An arginine juts from a helix of a putative bacterial pre-16S rRNA nuclease, offering a partner both a charged tip and a long stem of carbon atoms. The surface around it, mostly helices with some strand and loop, was the target for a nanobody. All structures and binding outcomes described here came from computational prediction, not from measurement.

Target sequence: MSVETERTYLGIDYGSRRIGVAKSDPTGLIASALTTLEVRSWRQAIGRLRELIAEYAPRGVVVGYPLHASGEPSAKCEEVEHFIGKLSEVYDGPVYRMDERYSSEEAQQVIHAHGKKAGRDKKRIDRLAAVIILQRFLDERRQS

Starting nanobody: EVQLVESGGGLVQAGGSLRLSCVASGITISGRLLAWYRQPPGNERDWVATILGGDLFYADSVKGRFTVSRDNAKNTLYLQMNSLEPEDTATYYCWDLATKIWGQGTLVTVSS

A model of the two together, with the target as the first chain:
């Protein structure tokens, strides 16, 4: 019996203290917010993500990749690569890097959410970013 | 097939209120990232507000005056606009992230 969750993906907005997580629907069309993980270390981050991976059995994990507008890697890309390396040790499925450079209505939302926003609900900003990252990935695969 | 139809725009005096509606068809709005944008005359389209599940986000220029909400039974997204200012004059659009579809817009004119 084929399980039609084969198109479920997780989307990740990685940060050293908070990780925004999004999930696609089983058909792989719609990204929605799942949770924000508060973590103190990459080891804790990986442990928490193993639990989500076991629960959702995703076809792939999509991680936001913070390139500069020029296309050059930012300083945060090194942290993301370390995280991806560690994630790949505990997850056998594919891990995708999703470019965060696109200037669009999405970018306006993310930029404004990070601007002068008070720090009282940063977790929801992380979830927003994760959903945008994942939705862009889903769009690109549909258009292939 | 997927359509977003805005309504509720009109002429209102400064300090007044309006409620905009965005009725969706071809999609179910529950759980989706939906947003309001506005385009002032002769200007670019600017983000106004977003709803994502239980999370609400607002541009600084409208925070405290505008409230986004939805009615899942009516498949409708709302924008309640209070304490309107002439700077709020624009065509207001709703937008769905997943489909990238825009509504046709509804014009709001705020007179001084």
């Amino acid at each position: 019996m084929s399980v039609e969750t084969e198109r479920t993906y997780l989307g990740i907005d990685y940060g050293s203290r908070r990780i925004g997580v999004a999930k696609s629907d089983p058909t792989g069309l719609i990204a929605s917010a799942l949770t924000t993980l508060e973590v103190r270390s990459w080891r804790q981050a990986i442990g928490r993500l193993r639990e989500l991976i076991a629960e959702y059995a995703p076809r792939g994990v999509v991680v936001g990749y913070p390139l500069h507008a020029s296309g050059e890697p930012s300083a945060k890309c090194e942290e993301v690569e370390h995280f991806i390396g560690k994630l790949s040790e505990v997850y056998d499925g594919p891990v995708y890097r999703m470019d965060e450079r696109y200037s669009s209505e999405e970018a306006q939302q993310v930029i404004h959410a990070h601007g002068k926003k008070a720090g009282r609900d940063k977790k929801r900003i992380d979830r927003l970013a994760a959903v945008i990252i994942l939705q862009r990935f889903l769009d690109e695969r549909r258009q292939s | 097939e997927v359509q977003l139809v805005e309504s509720g725009g009109g002429l209102v005096q400064a300090g007044g209120s309006l409620r905009l509606s965005c009725v969706a068809s071809g999609i179910t709005i529950s759980g989706r990232l939906l947003a309001w944008y506005r385009q002032p005359p002769g200007n670019e389209r600017d983000w106004v507000a977003t709803i994502l599940g239980g999370d609400l986000f607002y541009a600084d220029s409208v925070k405290g005056r505008f409230t986004v909400s939805r009615d899942n039974a009516k498949n409708t997204l709302y924008l309640q606009m209070n304490s309107l200012e002439p700077e709020d004059t624009a065509t207001y659009y709703c937008w769905d992230l997943a489909t990238k579809i825009w509504g046709q817009g509804t014009l709001v004119t705020v007179s001084s």

Residues are numbered sequentially along each chain, not by an antibody scheme. In the starting model, the binder's CDR2 lay against that arginine, R124, and its neighbours, CDR3 reached the target's I30, Q135 and D139, and the framework met the helix carrying Q109. Each mutant was compared with the parent sequence, the best design up to that point.

## Mutant 1: F57W

For this binder, F57W was predicted to hinder binding. In the parent, F57 of CDR2 rested against the target's I125, L128 and R124. Tryptophan is also aromatic, but its double ring may have been too large for that space. The mutant could not be placed reliably, so its contacts were unknown.

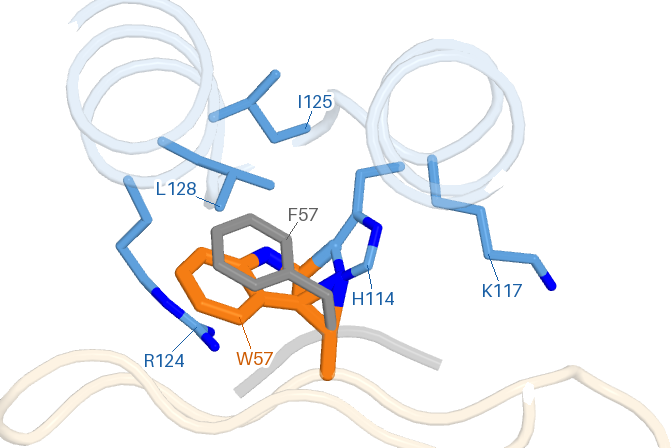
F57W near target H114, K117, R124, I125 and L128, with the old side chain gray, the new one orange and target residues blue. These views use one predicted model apiece and draw its polar contacts as dashes; the text follows the consensus of the predictions, so the two can differ.

## Mutant 2: L52G

Predicted binding under L52G was severely impaired. L52 of CDR2 had covered the target's A33, L128 and V131, and without it no dependable pose emerged. Glycine has no side chain and loosens the backbone, so it may have left a gap and unsettled the loop.

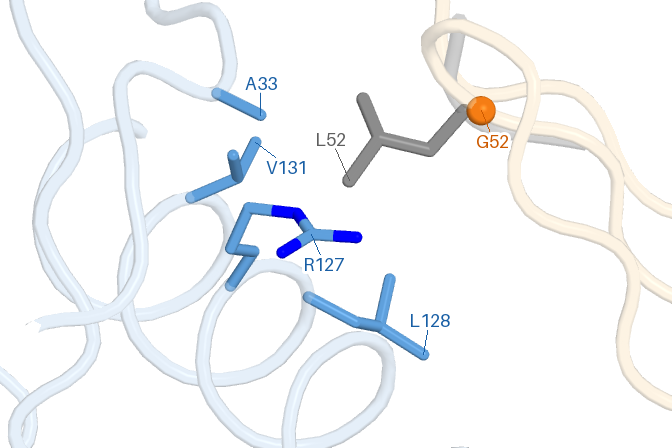
L52G beside target A33, R127, L128 and V131.

## Mutant 3: G31L

The binder was next changed by G31L, and the modelled result was enhanced binding. This CDR1 position only brushed the target's S32 as glycine, and A31 and S32 as leucine. Such faint contacts hardly explained the gain, though leucine may have steadied the loop. This mutant became the parent sequence.

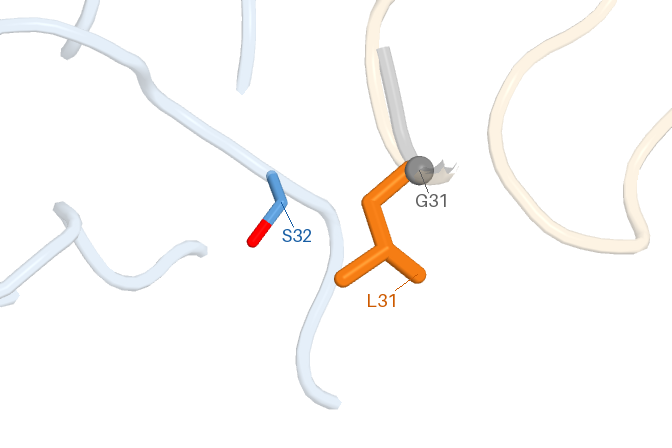
G31L next to target S32.

## Mutant 4: L31T

The computed verdict on L31T was that it destabilized binding. Threonine still grazed the target's S32 but no longer reached A31, and a new salt bridge from binder D60 to target K117 did not compensate. Leucine had now outdone two smaller residues, suggesting that its length or nonpolar surface helped. It was retained.

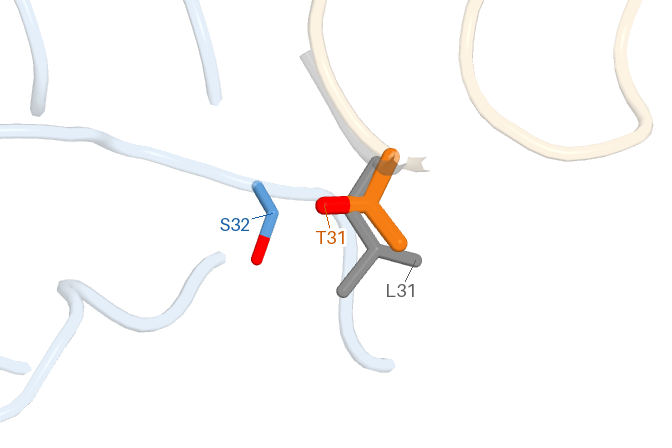
L31T next to target S32.

## Mutant 5: A98V

A98V was expected to hinder binding. In the parent, A98 of CDR3 lay lightly against the target's L29, I30, Q135 and D139. The mutant adopted a different pose, with valine against the target's E81. A branched side chain may not have fitted where alanine's single methyl group had, and alanine stayed.

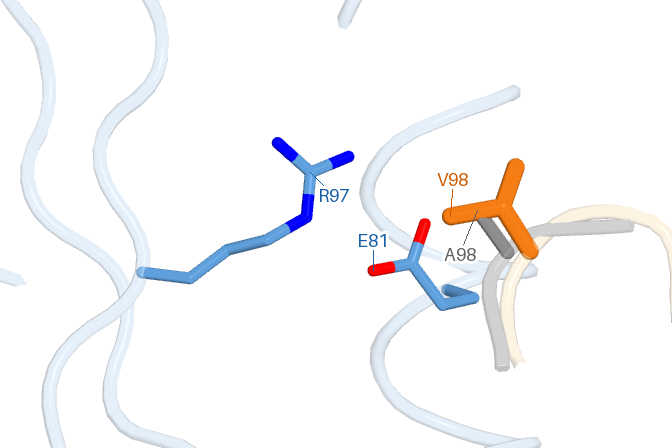
A98V with target E81 and R97, the old binder superimposed on the new pose.

## Mutant 6: L56Q

With L56Q, modelled binding was impaired. This CDR2 residue hydrogen-bonded to the target's R124 through its backbone, and glutamine did the same. The loss appeared elsewhere, as binder R32 ceased to lean on target I30. The effect was therefore probably indirect, and the mutation was discarded.

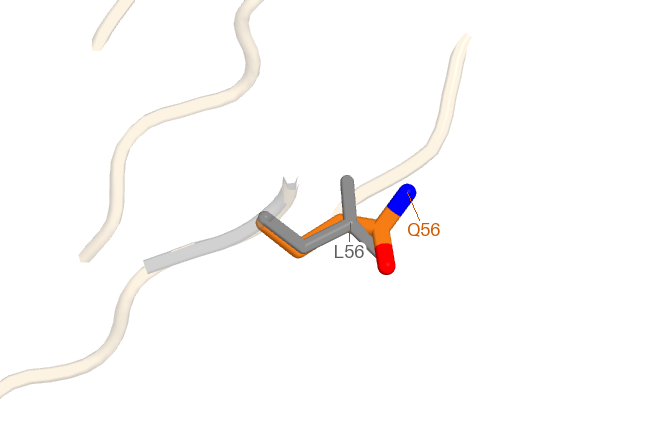
L56Q, with no target residue near enough to be drawn.

## Mutant 7: D55Y

The mutation D55Y brought a predicted impairment of binding. D55 of CDR2 had nestled against the target's R124 and formed a salt bridge with R127. Tyrosine replaced a compact negative charge with a bulky neutral ring, presumably a poorer partner for two arginines. The mutant's position on the target was uncertain, and aspartate was kept.

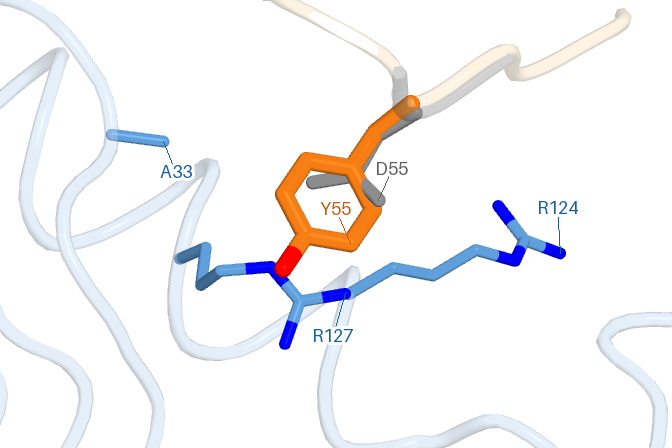
D55Y near target A33, R124 and R127, the mutant superimposed on the parent's pose.

## Mutant 8: T50L

T50L was computed to be roughly neutral for binding. Leucine gave up the hydrogen bond from this CDR2 position to the target's Q109 and instead met V110 and L128. Binder R45 and W47 gained backbone hydrogen bonds to Q109 and D60 paired with target K117, while binder L97 lost its contact with target I132. The gains and losses apparently cancelled, and the parent sequence was unchanged.

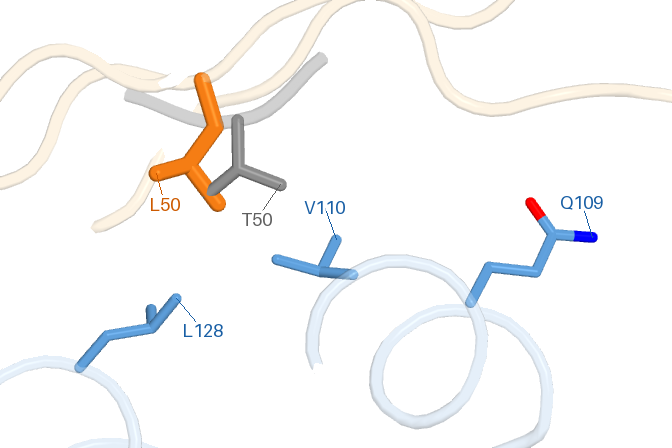
T50L among target Q109, V110 and L128.

## Mutant 9: L52D

For this binder, L52D was predicted to hinder binding greatly. No trustworthy pose was found. Aspartate would have set a negative charge against the target's nonpolar A33, L128 and V131, where leucine had been. Shielding a charge from water is costly, and the nearby target R127 apparently did not offset that cost.

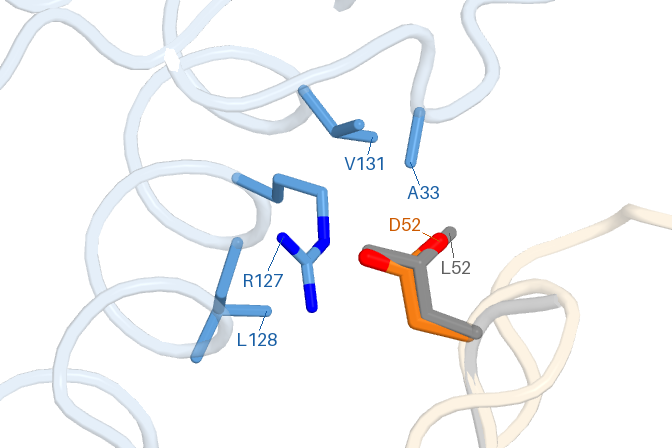
L52D beside target A33, R127, L128 and V131, the mutant superimposed on the parent's pose.

## Mutant 10: L33F

Expected binding fell sharply under L33F. L33 of CDR1 made only glancing contact with the target's Q109, L128, V131 and I132, and the mutant had no well-defined placement. Light contact need not mean spare room: surrounded by those residues, a rigid phenyl ring may simply not have fitted.

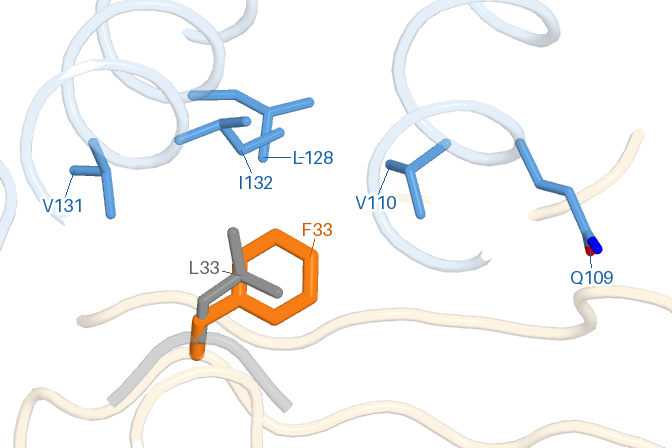
L33F among target Q109, V110, L128, V131 and I132.

## Mutant 11: T50S

The change T50S was followed by a large loss of predicted binding, and the complex could not be modelled with confidence. Serine retained a hydroxyl like the one threonine offered the target's Q109, but lacked the methyl group. Since leucine had been tolerated with no hydroxyl at all, nonpolar bulk seemed to matter more here than the hydrogen bond.

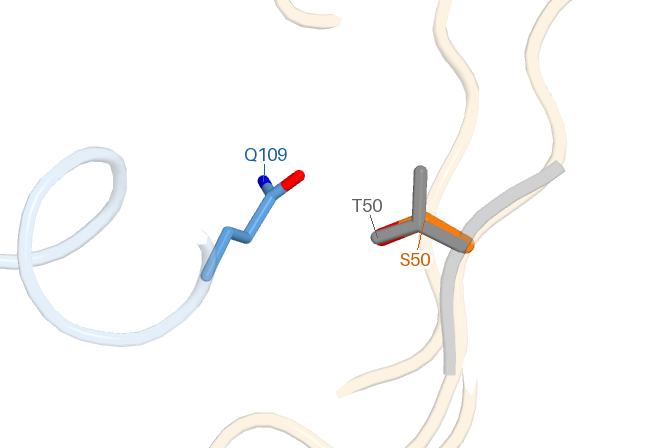
T50S near target Q109, the mutant superimposed on the parent's pose.

## Mutant 12: F57L

In the model, F57L proved strongly destabilizing for binding. Leucine is hydrophobic, but it lacks the broad, flat face that phenylalanine laid against the target's R124, I125 and L128, and the mutant found no convincing pose. With both a larger and a smaller replacement faring worse, this spot appeared to select for size and shape.

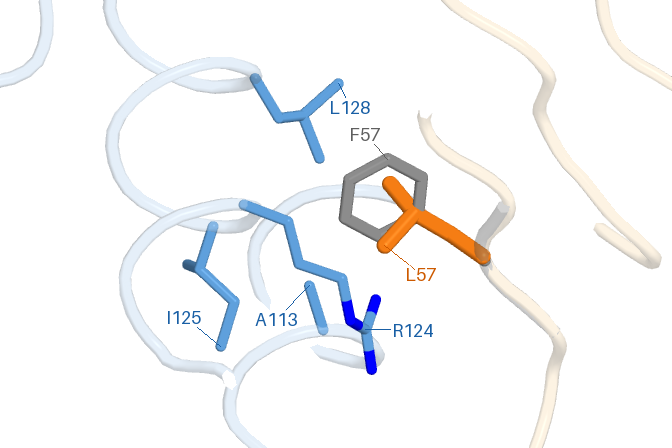
F57L near target A113, R124, I125 and L128, the mutant superimposed on the parent's pose.

## Mutant 13: D55N

D55N was predicted to hinder binding. The binder moved to another pose, in which asparagine had left the target's R124 and R127 and only skimmed E140. Asparagine is nearly the shape of aspartate but uncharged, so this result, together with D55Y, pointed to the negative charge as the useful feature.

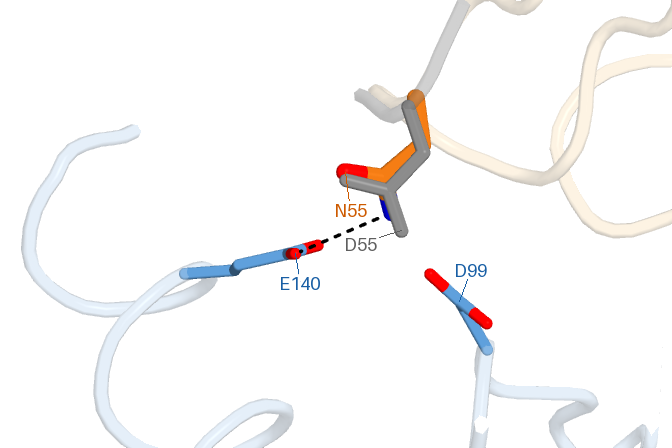
D55N with target D99 and E140, the old binder superimposed on the new pose.

## Mutant 14: T50I

Computed binding under T50I was improved. The hydrogen bond to the target's Q109 gave way to nonpolar contact with V110. Isoleucine branches at its first side-chain carbon, as threonine does, and adds hydrophobic bulk. That combination may explain why it helped where leucine had only broken even. This mutant became the parent sequence, carrying G31L and T50I.

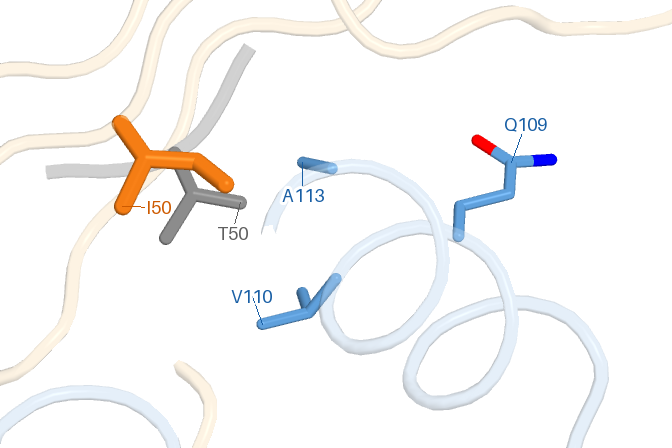
T50I among target Q109, V110 and A113.

## Mutant 15: L52N

The binder then received L52N, and predicted binding was enhanced. Leucine had pressed on the target's A33, L128 and V131, whereas asparagine touched these and R127 only lightly, so the contacts did not account for the gain. Asparagine supplies the volume that glycine lacked without the charge of aspartate, which may be why it was accepted, although those two had been tested before T50I was present. L52N joined the parent sequence.

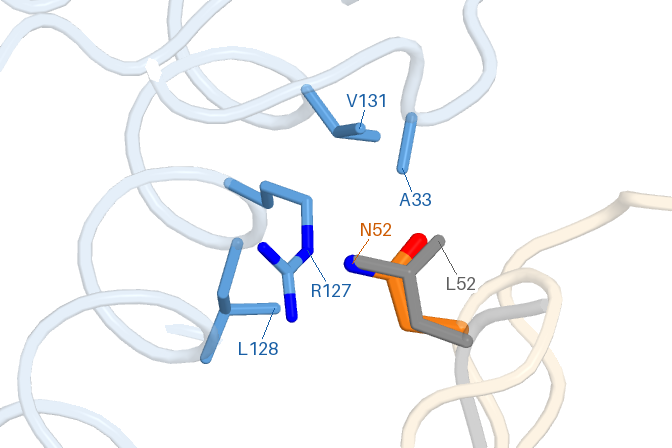
L52N beside target A33, R127, L128 and V131.

## Mutant 16: S30D

The predicted effect of S30D on binding was about neutral. Neither serine nor aspartate at this CDR1 position made lasting contact with the target, so the added charge probably remained in water. It was not carried forward.

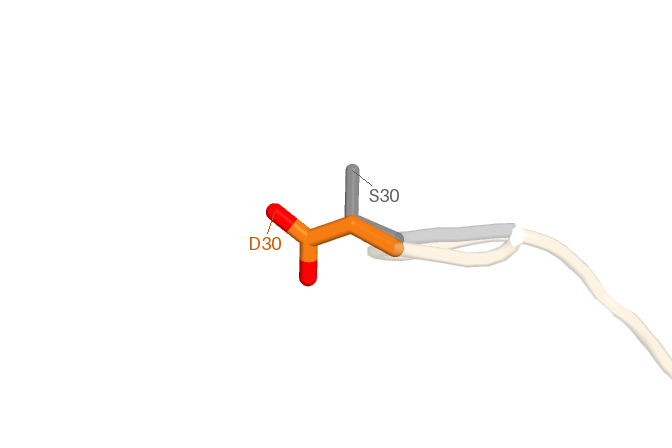
S30D, with no target residue close enough to be shown.

## Mutant 17: K100R

For this binder, K100R was expected to hinder binding. Arginine preserved the salt bridge from CDR3 to the target's D139, and binder N52 even settled more closely on target L128. These contacts left the decline unexplained, and lysine was retained.

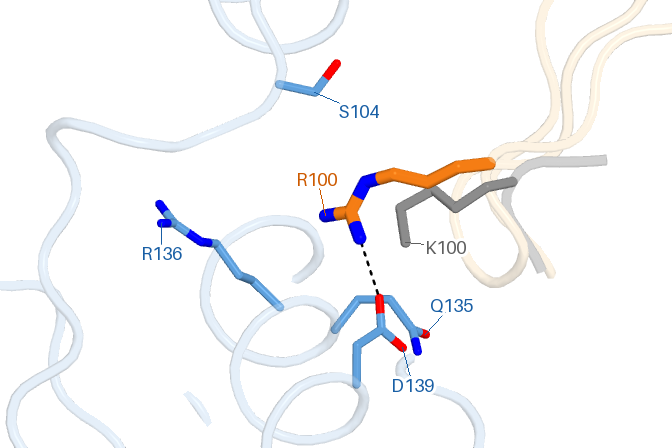
K100R near target S104, Q135, R136 and D139.

## Mutant 18: I50W

Modelled binding was impaired by I50W. Isoleucine had rested on the target's V110, while tryptophan spread across E106, A107, V110, L128 and I132. Wider contact was not better contact: the large ring may have crowded the space between the target's helices. Isoleucine was kept.

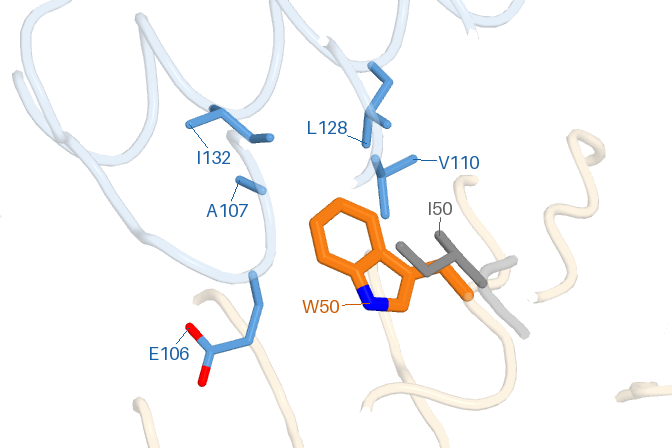
I50W among target E106, A107, V110, L128 and I132.

## What the target favors

The best design was mutant 15, which combined G31L, T50I and L52N. Its predicted binding was far better than that of the starting nanobody, although its modelled interface carried only moderate confidence.

Final sequence: EVQLVESGGGLVQAGGSLRLSCVASGITISLRLLAWYRQPPGNERDWVAIINGGDLFYADSVKGRFTVSRDNAKNTLYLQMNSLEPEDTATYYCWDLATKIWGQGTLVTVSS

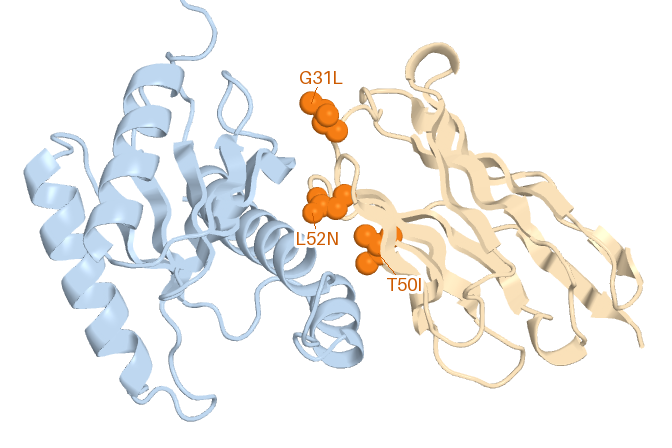
The whole final complex, with the target pale blue, the binder pale orange and the side chains that differ from the start as orange spheres.

The predictions favored a closely fitted nonpolar centre. The binder needed phenylalanine at 57, against the target's H114, R124, I125 and L128, leucine at 33, against L128, and a medium-sized hydrophobic residue at 50, best of all isoleucine, against V110. Around this centre, they favored aspartate at binder position 55 for target R127, lysine at 100 for target D139, and a small alanine at 98 beside target I30. Neutral asparagine at 52 and leucine at 31 and 56 were also preferred, for less evident reasons.

The binder's framework contributed too, with Y37, W95 and W102 gathered on target E106, and W47 on V110 and A113. These positions were never varied, nor was binder K63, which lay near the like charge of target K117.

The predictions argued against larger rings at binder positions 33, 50 and 57, serine at 50, leucine at 57, valine at 98, glycine or aspartate at 52, and loss of the negative charge at 55.